# Mutating a nanobody against a nucleoside triphosphate pyrophosphatase

The target was a nucleoside triphosphate pyrophosphatase from Rhodospirillales.

Target sequence: MKNQAPEIILASASKSRKLLLKNAGLNFRVETSNLDEKQLKKDMEGTPVESLVLRLASAKAEVVYQTNKKSLIIGADQMLECENTLYDKPTDYSDAFEHLKKLQGKMHRLITGVCIIYHGEVIWTFVDQVSLEMRSLSDKFINEYLEIVGPEIFSTVGSYRLEGHGAQLFNHVTGDFFTVLGLPVLPLLTFLRAKNFMVS

Starting nanobody, numbered sequentially along the chain: QVQLQESGGGLVQAGGSLRLSCAASGTISRIIYTGWYRQAPGKEREFVATILRNGLEYYADSVKGRFTISRDNAKNTVYLQMNSLKPEDTAVYYCAVNVAGSRSTQYWGQGTQVTVSS

This is the structural model for those sequences.
């Protein structure tokens, strides 16, 4: 008799997260949420970033769960912290330029949270971080970089994708590569296998 | 719906210890993290410590090395062990839990007074 593996839904609009799970061979679909993230962040002022990313991940999963109650729902969120300042995705090229100006020559962290909801319960959470050392960047380099990358820069915190042209920005990265890209894939798949939601 | 029952506050001399408890009941399967906060007279409520569902712990700088948060899953209880207490630690301490939800769904305890005499 085959396992009673549930339908798996990724509650994220992130193309990077979708690609990570697709390339890892997970059978899933995507459904996005209409979550008011700005309001949640305001409600959680003074909360550690690790708690905030987990709260946002769980909120994204919950919205999708409400219309998919038989499915296993994976929510995720990622934030960038540099010198106690949190950064969102840039809103335009000027904002992206200012983000890179503030990040260049410094260390920053990407903090990623994951929450799985199944049968109305939180059955797994995970928080991971990576540290990234951005090299010094001239204004000329930043402008040329942004021109080359184009509009996709607006879909990622920190105005970079490490797996692409963003590799030119860094001296050193400490931590899990998949986590930089938006999901801690290895712990996630390990959990799914341990619960028989995937073949082990 | 989560109900919280706090205990363990009181009066203690500087250098002493107290252990606060926060027992959770109700729909606890949706809790994603539990935290302790405190509010001194005339000050804003401030973060003290949190324990995530996966067991990771985070502390305010002012309490690192002195306070320890922990969880007993069998009792659904989160503890705050407060050692080397200082008069500056005097405050009402609040337990709060956050549950999965599309909006902020945070439940607070009633608060328990901790007073540290010099």
């Amino acid at each position: 008799m085959k396992n009673q593996a549930p339908e798996i839904i990724l509650a994220s609009a992130s193309k990077s997260r979708k690609l990570l799970l697709k390339n890892a061979g997970l059978n899933f679909r995507v459904e996005t949420s209409n979550l008011d993230e700005k309001q949640l962040k305001k409600d959680m002022e003074g909360t550690p970033v690790e708690s905030l990313v987990l709260r946002l991940a769980s909120a994204k999963a919950e919205v999708v769960y409400q219309t998919n109650k038989k499915s296993l729902i994976i929510g995720a969120d990622q934030m960038l912290e540099c010198e106690n300042t949190l950064y969102d995705k840039p809103t335009d090229y000027s904002d992206a330029f200012e983000h890179l100006k503030k990040l260049q020559g410094k260390m920053h962290r990407l903090i990623t949270g994951v929450c799985i909801i199944y049968h109305g319960e939180v059955i797994w959470t995970f928080v991971d971080q990576v540290s990234l050392e951005m090299r010094s960047l001239s204004d000329k380099f930043i402008n040329e970089y942004l021109e080359i990358v184009g509009p996709e820069i607006f879909s990622t915190v920190g105005s970079y994708r490490l797996e692409g042209h963003g590799a030119q920005l860094f001296n050193h990265v400490t931590g899990d590569f998949f986590t930089v890209l938006g999901l801690p894939v290895l712990p996630l798949l390990t959990f799914l296998r341990a619960k028989n939601f995937m073949v082990s | 719906q989560v109900q919280l029952q706090e205990s363990g506050g009181g009066l203690v001399q500087a250098g002493g210890s107290l252990r606060l408890s926060c027992a959770a009941s109700g729909t606890i399967s949706r809790i994603i993290y539990t935290g302790w906060y405190r509010q001194a007279p005339g000050k804003e409520r401030e973060f003290v410590a949190t324990i995530l569902r996966n067991g990771l712990e985070y502390y305010a700088d002012s309490v690192k090395g002195r306070f320890t948060i922990s969880r007993d899953n069998a009792k659904n209880t989160v503890y705050l062990q407060m050692n080397s207490l200082k008069p500056e630690d005097t405050a009402v301490y609040y337990c709060a839990v956050n549950v999965a939800g599309s909006r902020s769904t945070q439940y607070w305890g009633q608060g328990t007074q901790v007073t540290v005499s010099s």

All structures and mutational effects described here were computed, not measured.

## Round 1: S29T and L52V

With S29T and L52V, predicted affinity fell sharply. In CDR1, S29 had shared a backbone hydrogen bond with target V122, while L52 in CDR2 lay against target L54 and V127. Valine may have been too short for that patch, but the variant could not be placed reliably.

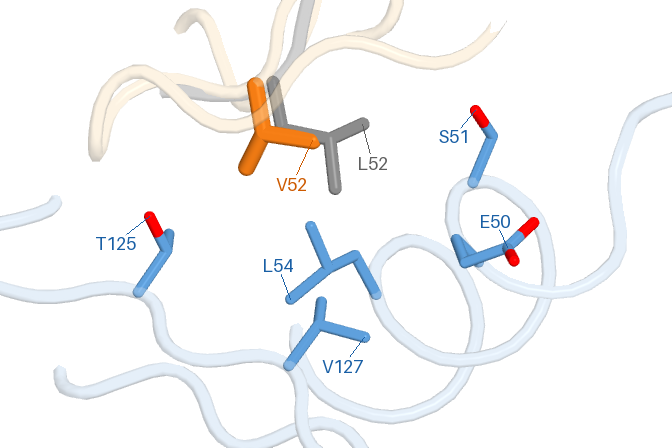
L52V near target L54 and V127, with the old side chain gray, the new one orange and target residues blue. Only one of the repeated predictions is pictured each time, with dashes for its possible hydrogen bonds; the text goes by what most predictions agree on, which may be fewer bonds.

## Round 2: R30H and Y58H

R30H and Y58H brought a steep fall in predicted affinity, and the binding orientation became uncertain. R30 had formed a salt bridge with target E62 and a hydrogen bond to the target's G120 backbone; Y58 had rested against target E50. Histidine, shorter than arginine and mostly uncharged, would probably struggle to replace that salt bridge.

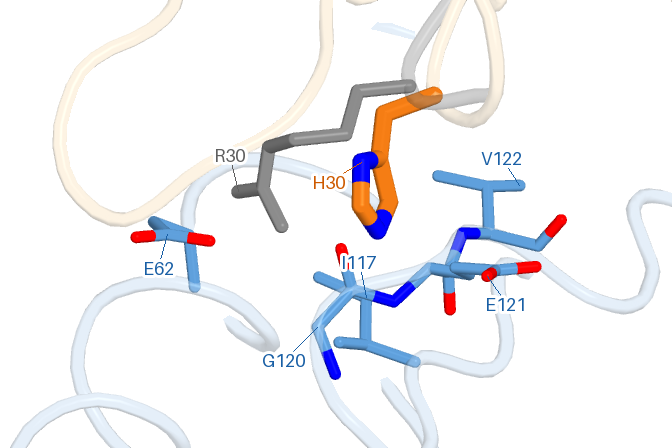
R30H, overlaid on the earlier pose, near target E62 and G120.

## Round 3: I32L and Y33G

Predicted affinity rose with I32L and Y33G, and this variant became the current lead. Leucine kept isoleucine's contacts with target L54, R55, S58 and V122, while glycine gave up tyrosine's with target M44 and S51. Contacts alone did not explain the gain; a better leucine fit or relief from crowding might have.

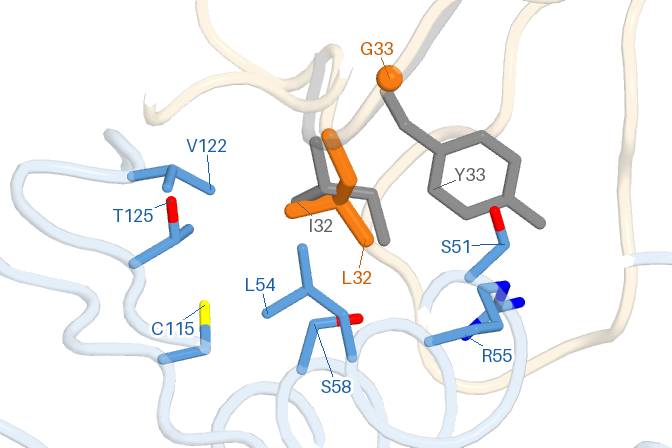
I32L and Y33G beside target S51, L54, R55, S58 and V122.

## Round 4: R30K and R53S

Combining R30K with R53S lowered predicted affinity. Lysine retained the salt bridge to target E62 but lost the bond to the G120 backbone. Serine hydrogen-bonded to target T125, forfeiting R53's packing and its bond to the target's V122 backbone. Arginine's reach and branched, hydrogen-donating tip probably mattered at one or both sites.

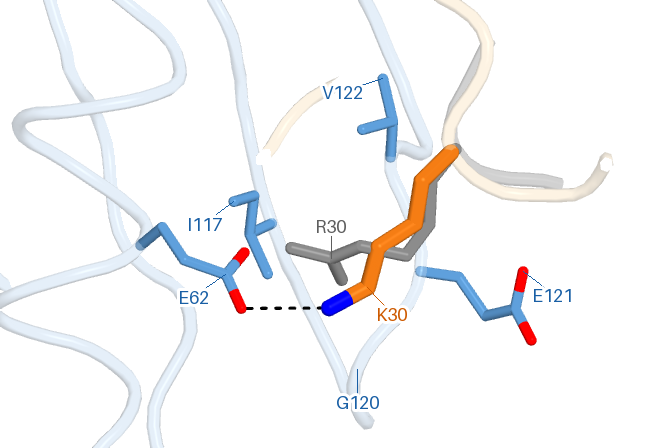
R30K beside target E62 and G120.

## Round 5: T50P and S104G

Predicted affinity dropped heavily with T50P and S104G. T50 had only grazed target P48 and S51, and S104 in CDR3 target R55, so lost contacts explained little. No dependable complex emerged; proline may have distorted the nanobody's strand, or glycine loosened its loop.

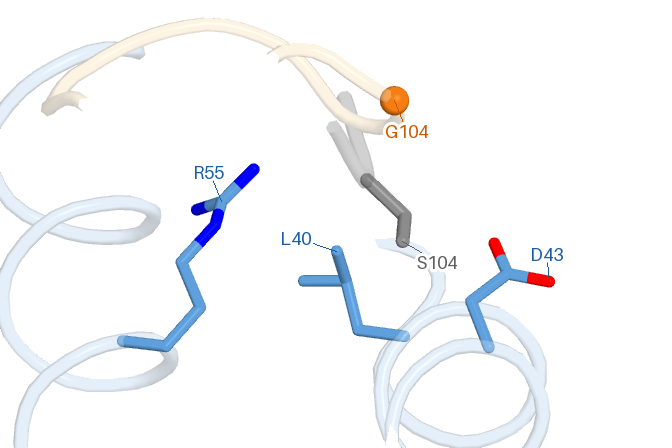
S104G, overlaid on the earlier pose, near target L40, D43 and R55.

## Round 6: L56Y and S104Y

L56Y and S104Y caused a large fall in predicted affinity. The original residues had just brushed target V127 and R55, respectively. An aromatic ring may have been too bulky at either site, although the model settled on no arrangement that could show this.

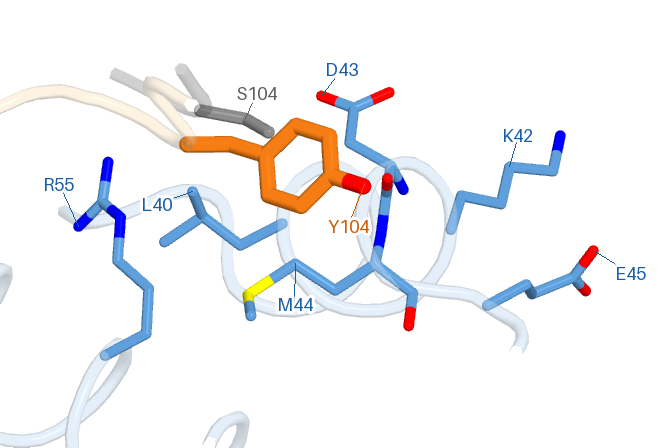
S104Y, overlaid on the earlier pose, near target L40, D43, M44 and R55.

## Round 7: Y58V and N98D

Y58V and N98D raised predicted affinity substantially, and both passed into the current lead. Aspartate turned N98's simple contact with target R55 into a salt bridge. Valine touched target P48 as well as E50, and nanobody L52, N54 and L56 gained contacts with target S51, F126 and E50, respectively. Charge pairing and closer seating of CDR2 were both plausible contributors.

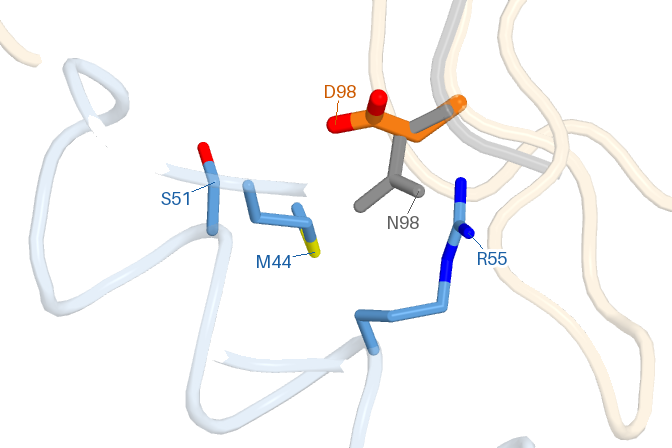
N98D beside target M44, S51 and R55.

## Round 8: N54D, L56R, R103T and S104V

Predicted affinity rose again with N54D, L56R, R103T and S104V, and all were carried forward. D54 stayed against target F126, and both D54 and R56 hydrogen-bonded to the target's V127 backbone, though nanobody L52 lost touch with target S51.

In CDR3, the backbones of T103 and G101 bonded to target R55, perhaps helped by the removal of a nearby positive charge. V104 extended serine's contact with target D43 to the hydrophobic L40 and M44. No single mutation could be credited.

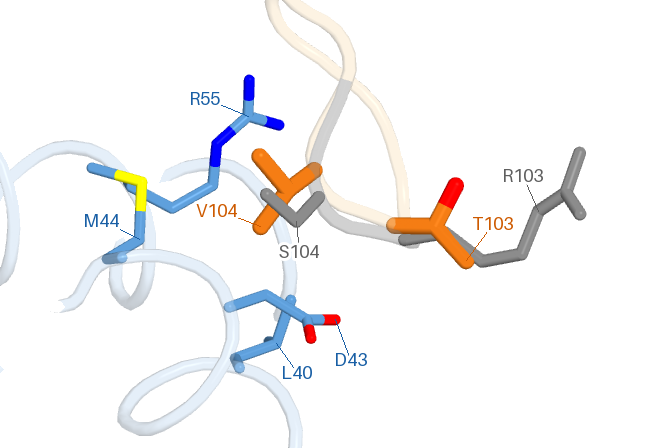
S104V and R103T beside target L40, D43, M44 and R55.

## Round 9: L52F and V58Y

L52F with the reversion V58Y sent predicted affinity far below that of the current lead. Phenylalanine kept target E50 but traded V127 for S51 and L54, and tyrosine lost valine's contact with target P48. Nanobody V104 also parted from target M44, suggesting that the added bulk shifted the whole binder.

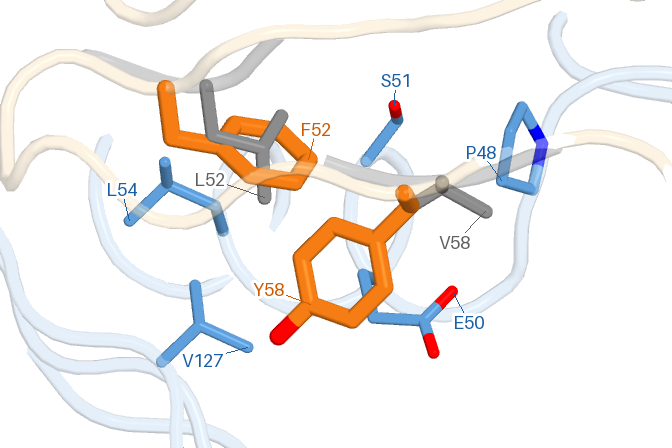
L52F and V58Y beside target P48, E50, S51, L54 and V127.

## Round 10: L32V and T103I

Predicted affinity fell with L32V and T103I. The shorter valine still reached target L54 and V122, but no longer R55 or S58. Position 103 lost its backbone bond to target R55, and nanobody V104 left target D43. A new contact between nanobody L52 and target L54 apparently did not compensate.

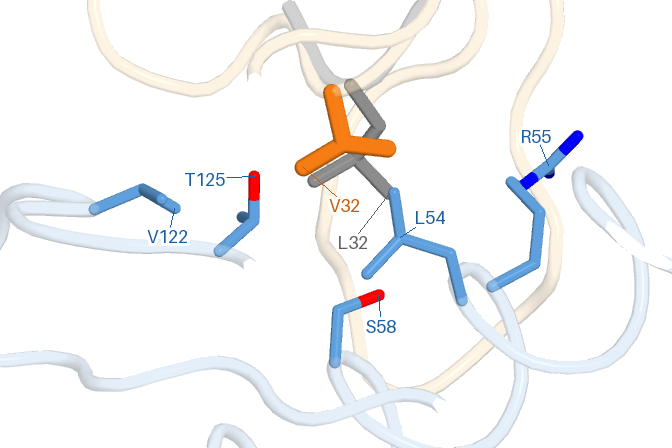
L32V beside target L54, R55, S58 and V122.

## Round 11: R30F and T50D

A pronounced fall in predicted affinity followed R30F and T50D, leaving no trustworthy pose. Phenylalanine could supply neither arginine's charge for target E62 nor its hydrogen bond to the G120 backbone. Aspartate, meanwhile, may have placed a poorly hydrated charge near target P48 and S51.

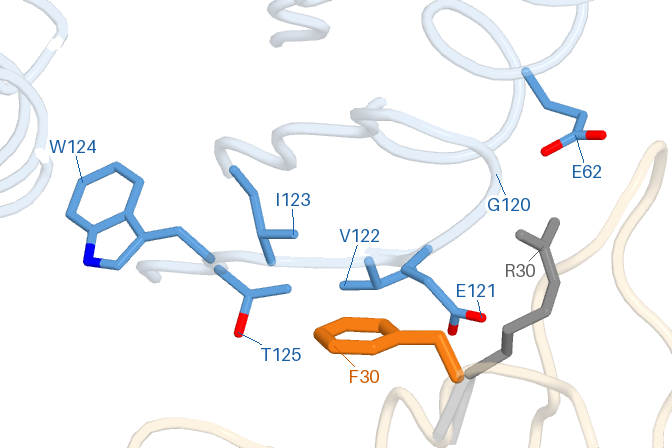
R30F, overlaid on the earlier pose, near target E62 and G120.

## Round 12: T103N and T105E

T103N and T105E left predicted affinity essentially unchanged, and the current lead was retained. Both positions bonded to target R55 through their backbones before and after, which probably explained their tolerance of different polar side chains. Glutamate formed no new salt bridge.

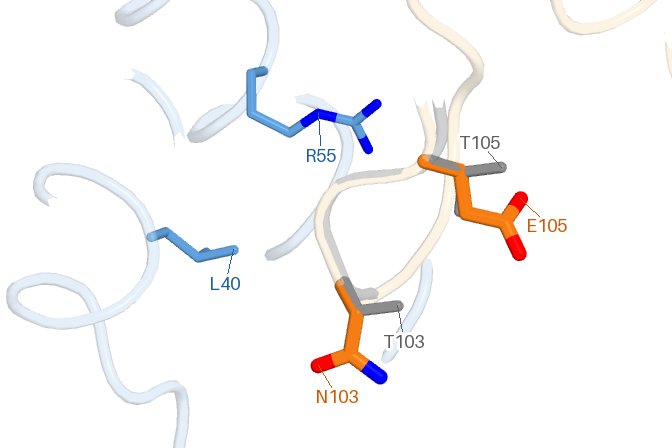
T103N and T105E beside target L40 and R55.

## Round 13: L32P and T50Y

With L32P and T50Y, predicted affinity fell steeply. Leucine had nestled among target L54, R55, S58 and V122, where proline would offer less reach and constrain the loop. Tyrosine may have crowded target P48 and S51. Neither explanation could be checked, because the modelled complex was unreliable.

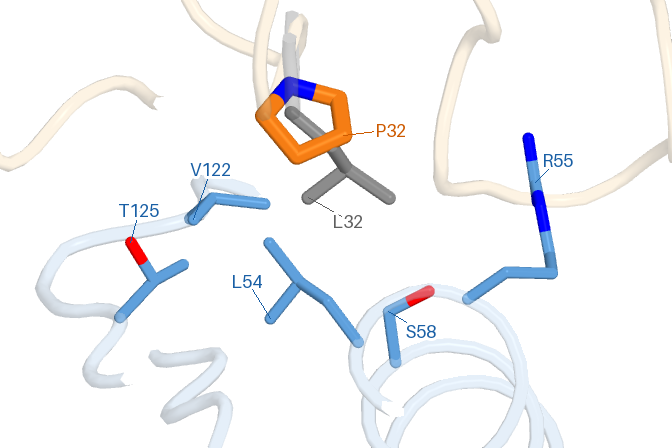
L32P, overlaid on the earlier pose, near target L54, R55, S58 and V122.

## Round 14: S29Y, L52H, D54T and A100W

S29Y, L52H, D54T and A100W together cut predicted affinity severely. S29 had hydrogen-bonded to target E121, L52 had lain against target E50 and V127, and D54 had engaged target F126 and the V127 backbone. Tryptophan added bulk where alanine skimmed target R55, S58 and V122. With so many changes and no clear binding mode, the cause remained unresolved.

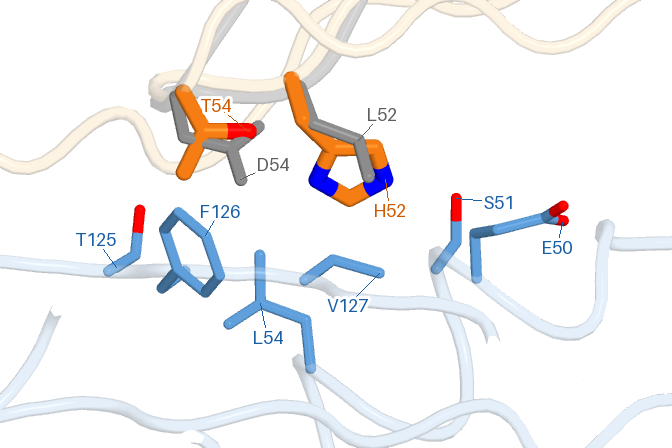
L52H and D54T, overlaid on the earlier pose, near target E50, F126 and V127.

## Round 15: D98S and G101H

Predicted affinity held roughly steady with D98S and G101H, so the current lead stayed. Serine gave up the salt bridge to target R55, while histidine preserved glycine's backbone bond to it. Another such bond moved from nanobody T103 to V104, which lost target D43 and M44. The salt bridge thus seemed dispensable, at least alongside H101.

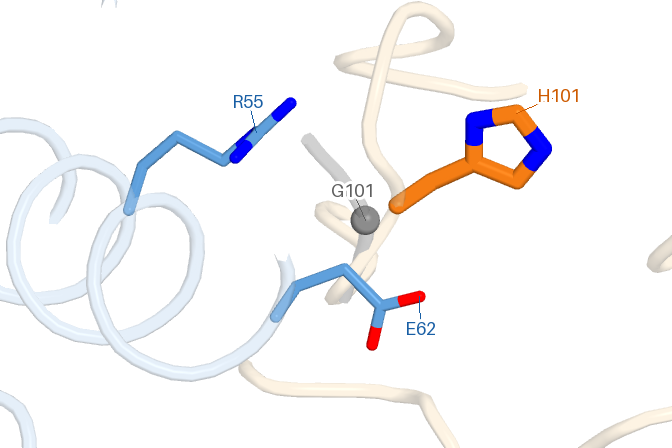
G101H beside target R55 and E62.

## Round 16: S29D, R53S, D54F and S102A

S29D, R53S, D54F and S102A produced a fall in predicted affinity. D29 lost serine's hydrogen bond to target E121, possibly through charge repulsion. S53 again bonded to target T125 instead of the V122 backbone. F54 lay along target I123, W124 and T125, abandoning the V127 backbone bond, while A102 kept serine's faint contacts. Nanobody R56 gained a salt bridge to target E50 but approached the like-charged target R109.

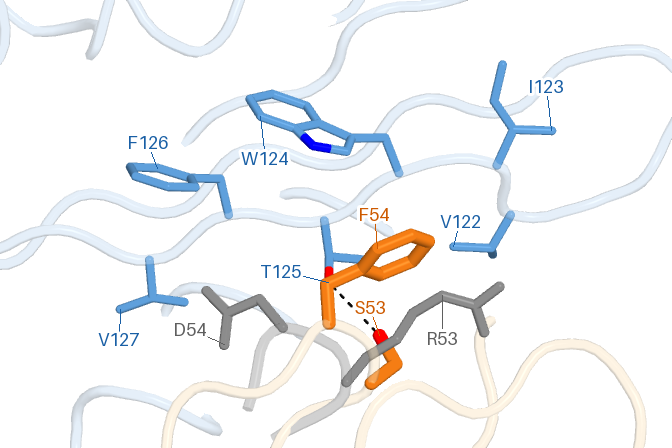
D54F and R53S along target residues V122 to V127.

## What the target wants from a binder

The best design came from round 8 and carried I32L, Y33G, N54D, L56R, Y58V, N98D, R103T and S104V. Its predicted affinity was far above that of the starting nanobody, and its interface was modelled with confidence.

Final sequence: QVQLQESGGGLVQAGGSLRLSCAASGTISRILGTGWYRQAPGKEREFVATILRDGREVYADSVKGRFTISRDNAKNTVYLQMNSLKPEDTAVYYCAVDVAGSTVTQYWGQGTQVTVSS

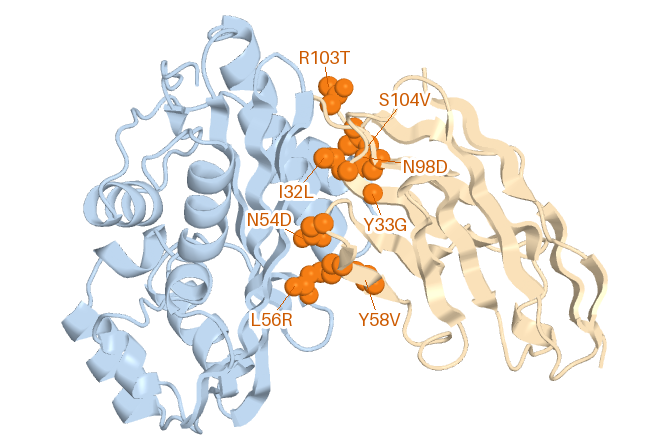
The final complex, with the target pale blue, the nanobody pale orange and the mutated side chains as orange spheres.

The predictions favored hydrogen bonding to the target's exposed backbone: R30 to G120, R53 to V122, and D54 and R56 to V127. Arginine suited nanobody position 30 because it also paired with target E62, and a small, neutral serine at 29 could bond to target E121.

Packing favored moderately sized aliphatic side chains: L32 against the target's L54–S58 helical face and V122, L52 by target V127, V58 by target P48, and V104 against target L40 and M44. Framework F47 also met target P48, while position 33 needed no side chain.

Target R55 was the focus of CDR3, bonding to the backbone at nanobody positions 99, 101, 103 and 105. The loop's shape probably mattered more there than any particular polar side chain, even D98.

Predicted affinity fell in variants that replaced R30, T50, L52 or R53, put valine or proline at 32, or introduced aromatic rings into CDR2. Because every round combined mutations, these are patterns to avoid rather than effects established for single residues.